The binder studied here, a nanobody, covers a mostly helical surface of a Sel1 repeat family protein from Ectothiorhodospiraceae, where nonpolar patches lie among charged side chains. All structures and binding outcomes that follow come from computation, not measurement.

Target: MAQAAYAIGRRYEMGDGVAMQMETAARFYRQAALRGLPEAQHALGFLHATGQGVPRSNELAVSWLQQAAENGHAEAQHNLGVMYAEGRGVEVDYQTAVKWFYQAAINGCGPAREWLESRSDEAITVG

Starting nanobody: QVQLVESGGGLVQPGRSLRLSCAASGYLVNNDVSAWYRQAPGKQRELVASIEYGWWARYADSVKGRFTISRDNGKNTVYLQMNSLKPEDTAVYYCNVDHYGYWGQGTQVTVSS

The two are predicted to dock like this:
Amino acid sequence: MAQAAYAIGRRYEMGDGVAMQMETAARFYRQAALRGLPEAQHALGFLHATGQGVPRSNELAVSWLQQAAENGHAEAQHNLGVMYAEGRGVEVDYQTAVKWFYQAAINGCGPAREWLESRSDEAITVG
Amino acid sequence: QVQLVESGGGLVQPGRSLRLSCAASGYLVNNDVSAWYRQAPGKQRELVASIEYGWWARYADSVKGRFTISRDNGKNTVYLQMNSLKPEDTAVYYCNVDHYGYWGQGTQVTVSS
Repeated sequence: MAQAAYAIGRRYEMGDGVAMQMETAARFYRQAALRGLPEAQHALGFLHATGQGVPRSNELAVSWLQQAAENGHAEAQHNLGVMYAEGRGVEVDYQTAVKWFYQAAINGCGPAREWLESRSDEAITVG
Repeated sequence: QVQLVESGGGLVQPGRSLRLSCAASGYLVNNDVSAWYRQAPGKQRELVASIEYGWWARYADSVKGRFTISRDNGKNTVYLQMNSLKPEDTAVYYCNVDHYGYWGQGTQVTVSS
């Protein structure tokens, strides 16, 4: 059920065999996200952050990204780190951002690993 | 006024690579979502890739692992690196930086022997 709703949402987001309809994509993503599917929680968070098919809301994006990140979704963990590092939809919290970037890197997120490595180089340079 | 100029298309053999560029003026590409779309003859337009500034990019299943969307904020340009090209990738490719529904002329990519 959740995987099927997610797959339908993907078709409408990407225009795969149907005309692209972002509101429809968001509706199907919400069905899957409410059932705990991390991929759908991440996708819905992306649509809220960008205002595609739903009103733009960084607060709602953080809420959905938080759920996906807690469910181990590496891309959501990275994106949530960005939200905390830059104060998008939450107050800036660099410590929380570092924690989520680290978790994303453990889960195979290349961009998160690069971010952490650049800070390690900076610390070595300064130190 | 927002202007988008796509370039980098061409005729290539299967397995080769192309890099598409979308130079923007009148709009900063780092302020909103950037995306690449494509449309083959007789088919509906489909989303190929999209990226929010600083976030992990999203891709259509048919191109995942082969295509990479990126930005160069200094040049106000969005790129699509297309590796391991297949005949199925033949299409006109369009960029968009804010979902306004403007479609330029695009850049033709043709993958054939």

Residues are numbered sequentially along each chain, not by an antibody scheme. Every replacement is in the binder, and each mutant is compared with the parent sequence, the best design so far.

Problem. In CDR2, W55 lies against target G45, F46, A49, L65, N79, V82 and M83. W56 touches target C109 and P111 and hydrogen-bonds to E75 and, through backbone, N79. What does W55S+W56L do?

Solution. Predicted binding is greatly reduced, and no reliable placement emerges. Serine probably cannot fill the space W55 occupies, though either replacement could contribute.

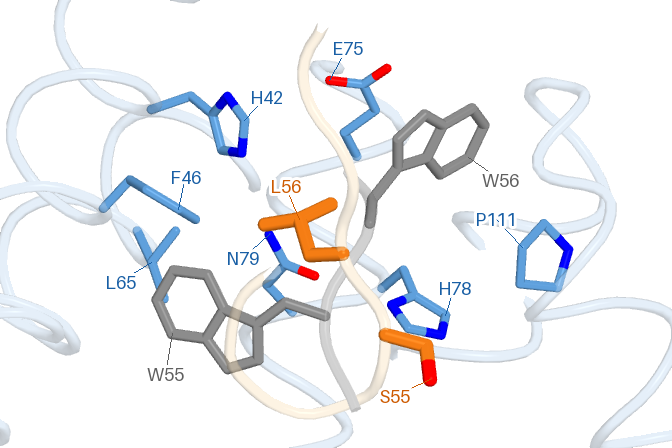
W55S+W56L near target F46, L65 and E75, with old side chains gray, new ones orange and target residues blue. In every panel, a dashed line is a polar contact in that particular model; some don't hold up in repeat predictions, and the text doesn't count them.

Problem. Binder E52 touches target F46 and T50 and forms a salt bridge with R88. Binder R58 pairs with target E13, rests on A43 and F46, and sits near the like-charged R10. How does E52D+R58L fare?

Solution. Predicted binding is sharply reduced, leaving the complex uncertain. Aspartate may fall short of its partner, and leucine cannot form a salt bridge.

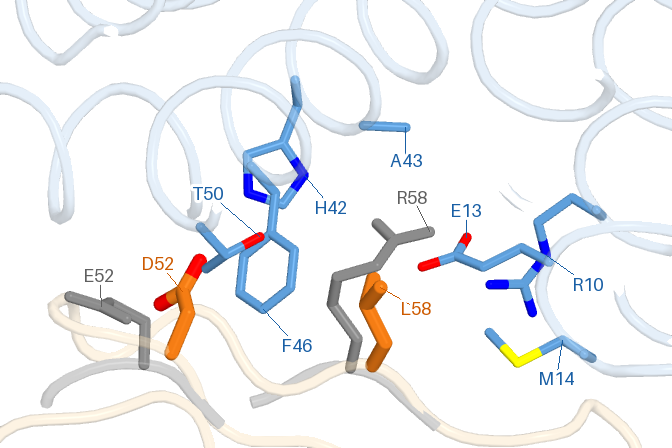
E52D+R58L near target R10, E13, F46 and T50.

Problem. Y59, in CDR2, makes a backbone hydrogen bond to target R10. What follows from Y59V?

Solution. Predicted binding is reduced, with no dependable pose. Valine retains the backbone, so the contacts do not explain this.

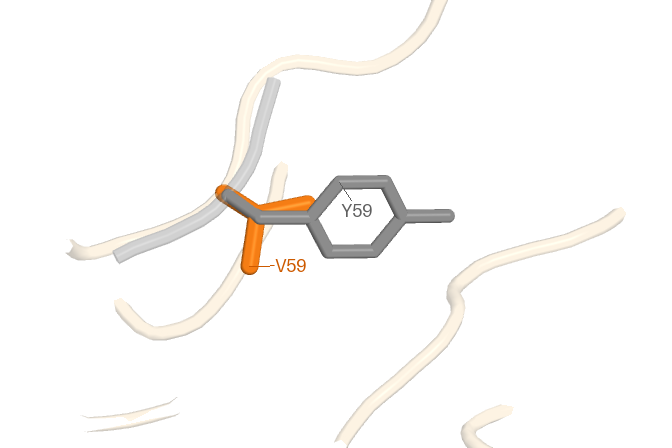
Close-up of binder replacement Y59V.

Problem. Binder I51 only grazes target F46, while R58 bridges to target E13. What is expected of I51Y+R58Q?

Solution. The mutant cannot be placed reliably, and predicted binding is greatly reduced. Glutamine lacks arginine's charge, and the bulky tyrosine may also disturb CDR2.

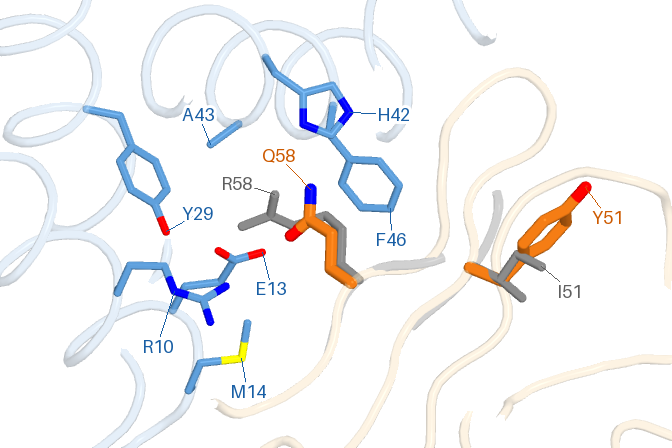
I51Y+R58Q near target E13, A43 and F46.

Problem. V33, in CDR1, rests on target F46 and T50, and S50, in CDR2, brushes F46. How does V33L+S50Q compare?

Solution. Predicted binding is improved, and this becomes the parent sequence. L33 keeps valine's contacts and adds target Q52. Binder Q50 lies against target F46 and hydrogen-bonds to E13 and Q52. Both longer side chains seem to close gaps, but their contributions cannot be separated.

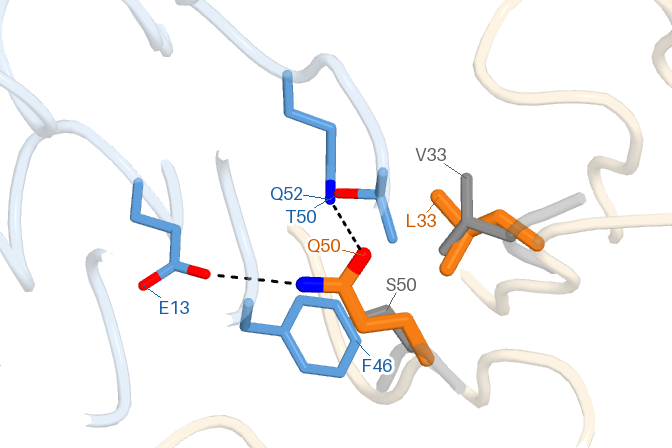
V33L+S50Q near target E13, F46, T50 and Q52.

Problem. Binder Y53 has a backbone hydrogen bond to target R88, and Y100, in CDR3, has no lasting contact. What does Y53H+Y100K do?

Solution. The pair improves predicted binding and joins the parent sequence. H53 keeps the backbone bond and K100 stays clear of the target, so the contacts leave the gain unexplained.

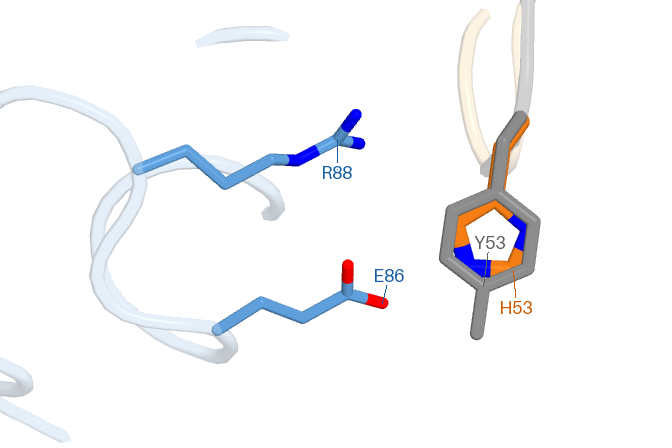
Y53H near target E86 and R88.

Problem. Binder G54 makes a backbone hydrogen bond to target H78, and R58 pairs with target E13. How does G54Y+R58I fare?

Solution. Predicted binding is reduced severely, and no trustworthy pose remains. Losing the salt bridge could be responsible, as could crowding where glycine sat.

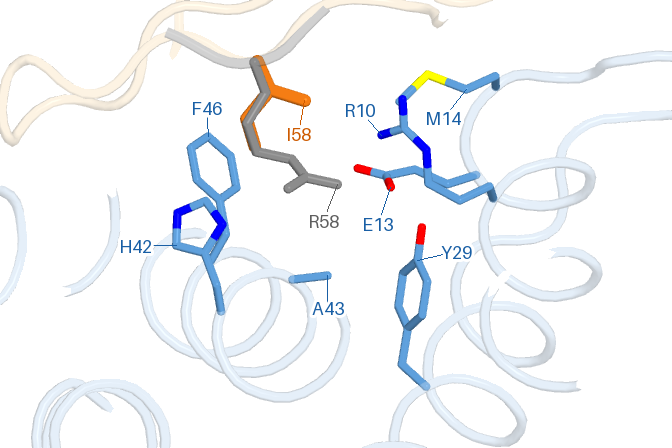
R58I near target R10, E13 and F46.

Problem. Binder W56 now touches target E75 and C109, with a backbone hydrogen bond to N79. What happens with W56L alone?

Solution. Predicted binding is improved, and the parent sequence takes up L56. It keeps the backbone bond and nestles against target E75, H78 and P111, while framework Q44 gains a hydrogen bond to the target's A19 backbone. A compact nonpolar group apparently fits better here, which points to W55S as the likelier trouble in the first mutant.

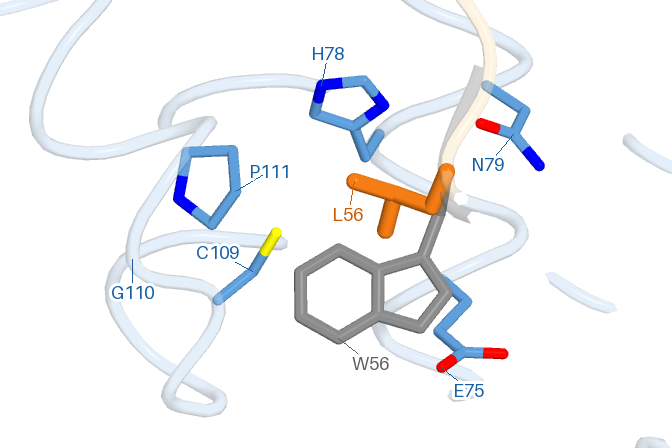
W56L near target E75, H78, N79 and P111.

Problem. Binder Y59 still meets target R10 through a backbone hydrogen bond. What does Y59I do?

Solution. Predicted binding is greatly reduced. The nanobody shifts, I59 meets target E75 instead, and framework Q44 and L47 lose their hydrogen bonds to target A19 and M14. Like valine, isoleucine branches close to the backbone, which may distort this stretch.

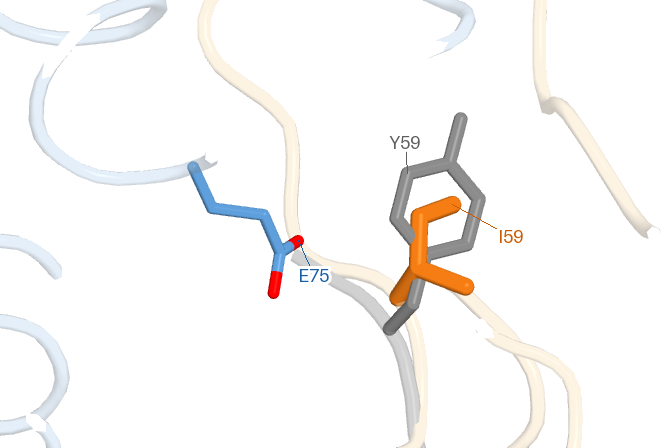
Y59I near target E75.

Problem. Binder L33 touches target F46, T50 and Q52, and binder L56 touches E75, H78 and P111. What is expected of L33F+L56D?

Solution. There is a large reduction in predicted binding, with neither new residue holding a contact. Phenylalanine may be too bulky, and aspartate may be repelled by target E75.

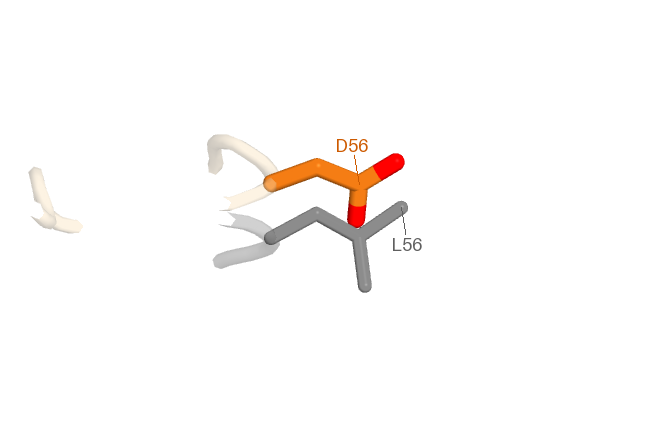
Close-up of binder replacement L56D.

Problem. Binder W55 fills the patch around target F46, L65 and M83, while H99, in CDR3, leans on target Q52. How does W55Y+H99L compare?

Solution. Predicted binding is much reduced, and the pose moves. Y55 retains only target V82, L99 loses contact, and framework Y37 leaves target M20. A smaller ring with a hydroxyl probably fills this largely nonpolar patch poorly.

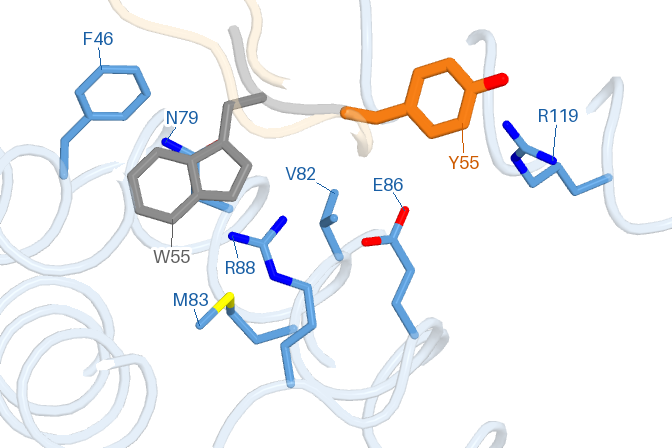
W55Y near target F46, N79, V82 and M83.

Problem. Binder W55 and H99 have those same contacts. What does W55I+H99Y do?

Solution. Here predicted binding is reduced. I55 touches target F46, N79 and V82 but misses G45, A49, L65 and M83. Y99 keeps target Q52 and adds M22, which seemingly cannot offset the lost tryptophan surface.

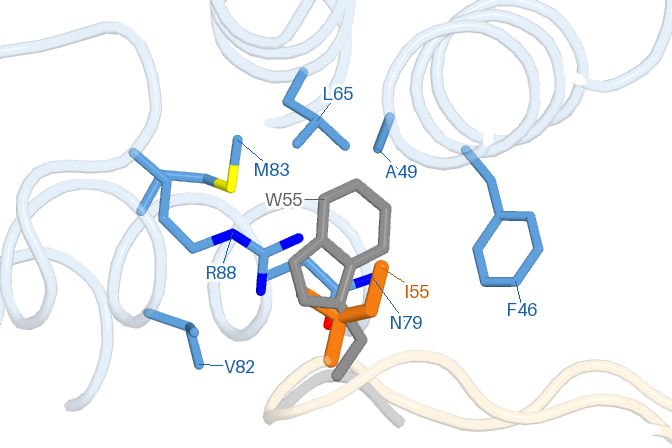
W55I near target F46, L65, N79 and V82.

Problem. Binder L56 lies against target E75, H78 and P111. How does L56K fare?

Solution. Predicted binding is steeply reduced. The nanobody sits differently, and K56 finds no stable partner. Despite the nearby glutamate, the site appears to prefer nonpolar contact to charge.

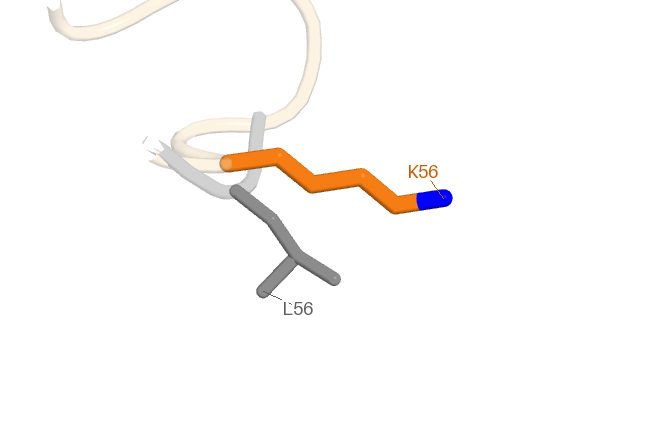
Close-up of binder replacement L56K.

Problem. In CDR1, N31 has no lasting contact, while L33 touches target F46, T50 and Q52. What follows from N31L+L33D?

Solution. This pair reduces predicted binding. L31 remains uninvolved, and D33 takes over the salt bridge to target R56 from binder D32. Leucine's contacts thus seem to be surrendered for no net gain in charge pairing.

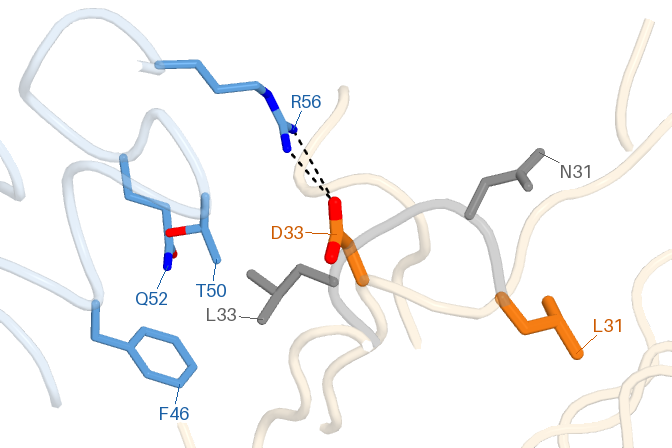
N31L+L33D near target F46, T50, Q52 and R56.

Problem. Binder R58 pairs with target E13 near R10, and H99 touches target Q52. What does R58D+H99E do?

Solution. Predicted binding is greatly reduced, and the pose changes. D58 holds no contact, and E99 lands against the like-charged target E114. In the parent's pose, aspartate would face target E13, a plausible source of repulsion.

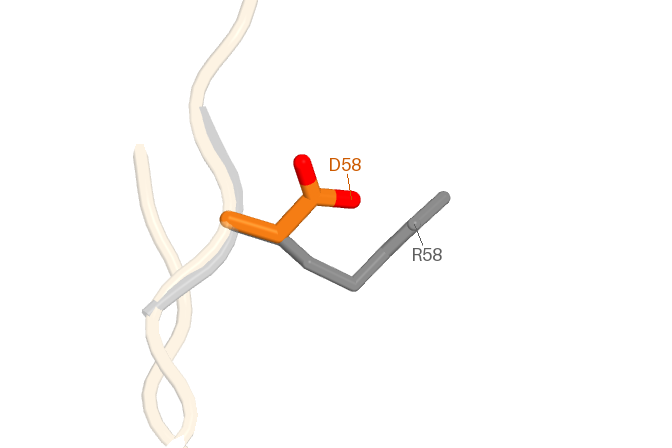
Close-up of binder replacement R58D.

Problem. Binder G54 now only skims target H78 and V82. What is expected of G54D?

Solution. Predicted binding is strongly reduced. D54 grazes target E86, binder Q50 loses its bond to target E13, and binder E52 leaves target F46. The loop may need glycine's small size or flexibility.

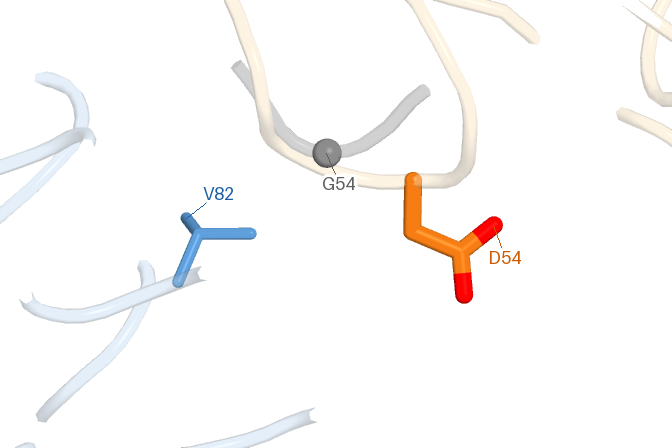
G54D near target V82.

The best design carries V33L+S50Q+Y53H+W56L+Y100K. Its predicted binding is greatly improved over the start, and its interface is modelled with confidence.

Final nanobody: QVQLVESGGGLVQPGRSLRLSCAASGYLVNNDLSAWYRQAPGKQRELVAQIEHGWLARYADSVKGRFTISRDNGKNTVYLQMNSLKPEDTAVYYCNVDHKGYWGQGTQVTVSS

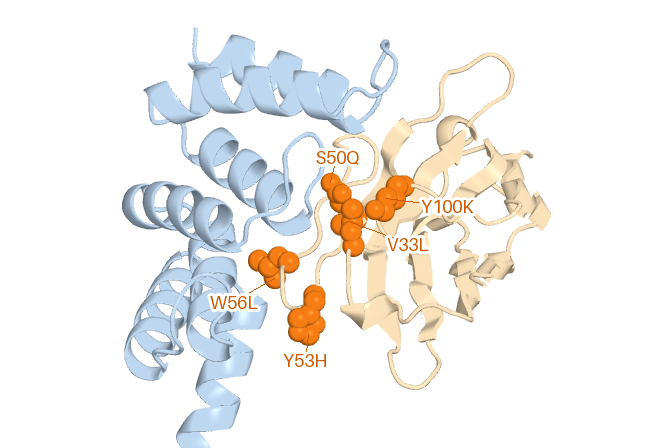
The final complex, with the target pale blue, the binder pale orange and side chains that differ from the start as orange spheres.

For this target, the predictions favor a binder centered on CDR2. Tryptophan at 55 covers the patch around target F46, L65, V82 and M83, with glycine at 54 and leucine at 56 beside it. Leucine at 33 and glutamine at 50, gained together, add contact around target F46 and Q52.

Polar partners surround this center in the final model. Binder R58 pairs with target E13, E52 with target R56 and R88, D32 with target R56, and D61 with target R10, while H53 hydrogen-bonds to target E86. Framework Y37, Q44 and L47 hold target M20, A19 and M14.

The predictions disfavor aspartate at 54, charge at 56, and valine or isoleucine in place of Y59. They also argue against shrinking W55, replacing R58, or putting phenylalanine or aspartate at 33, although those replacements appear only alongside others.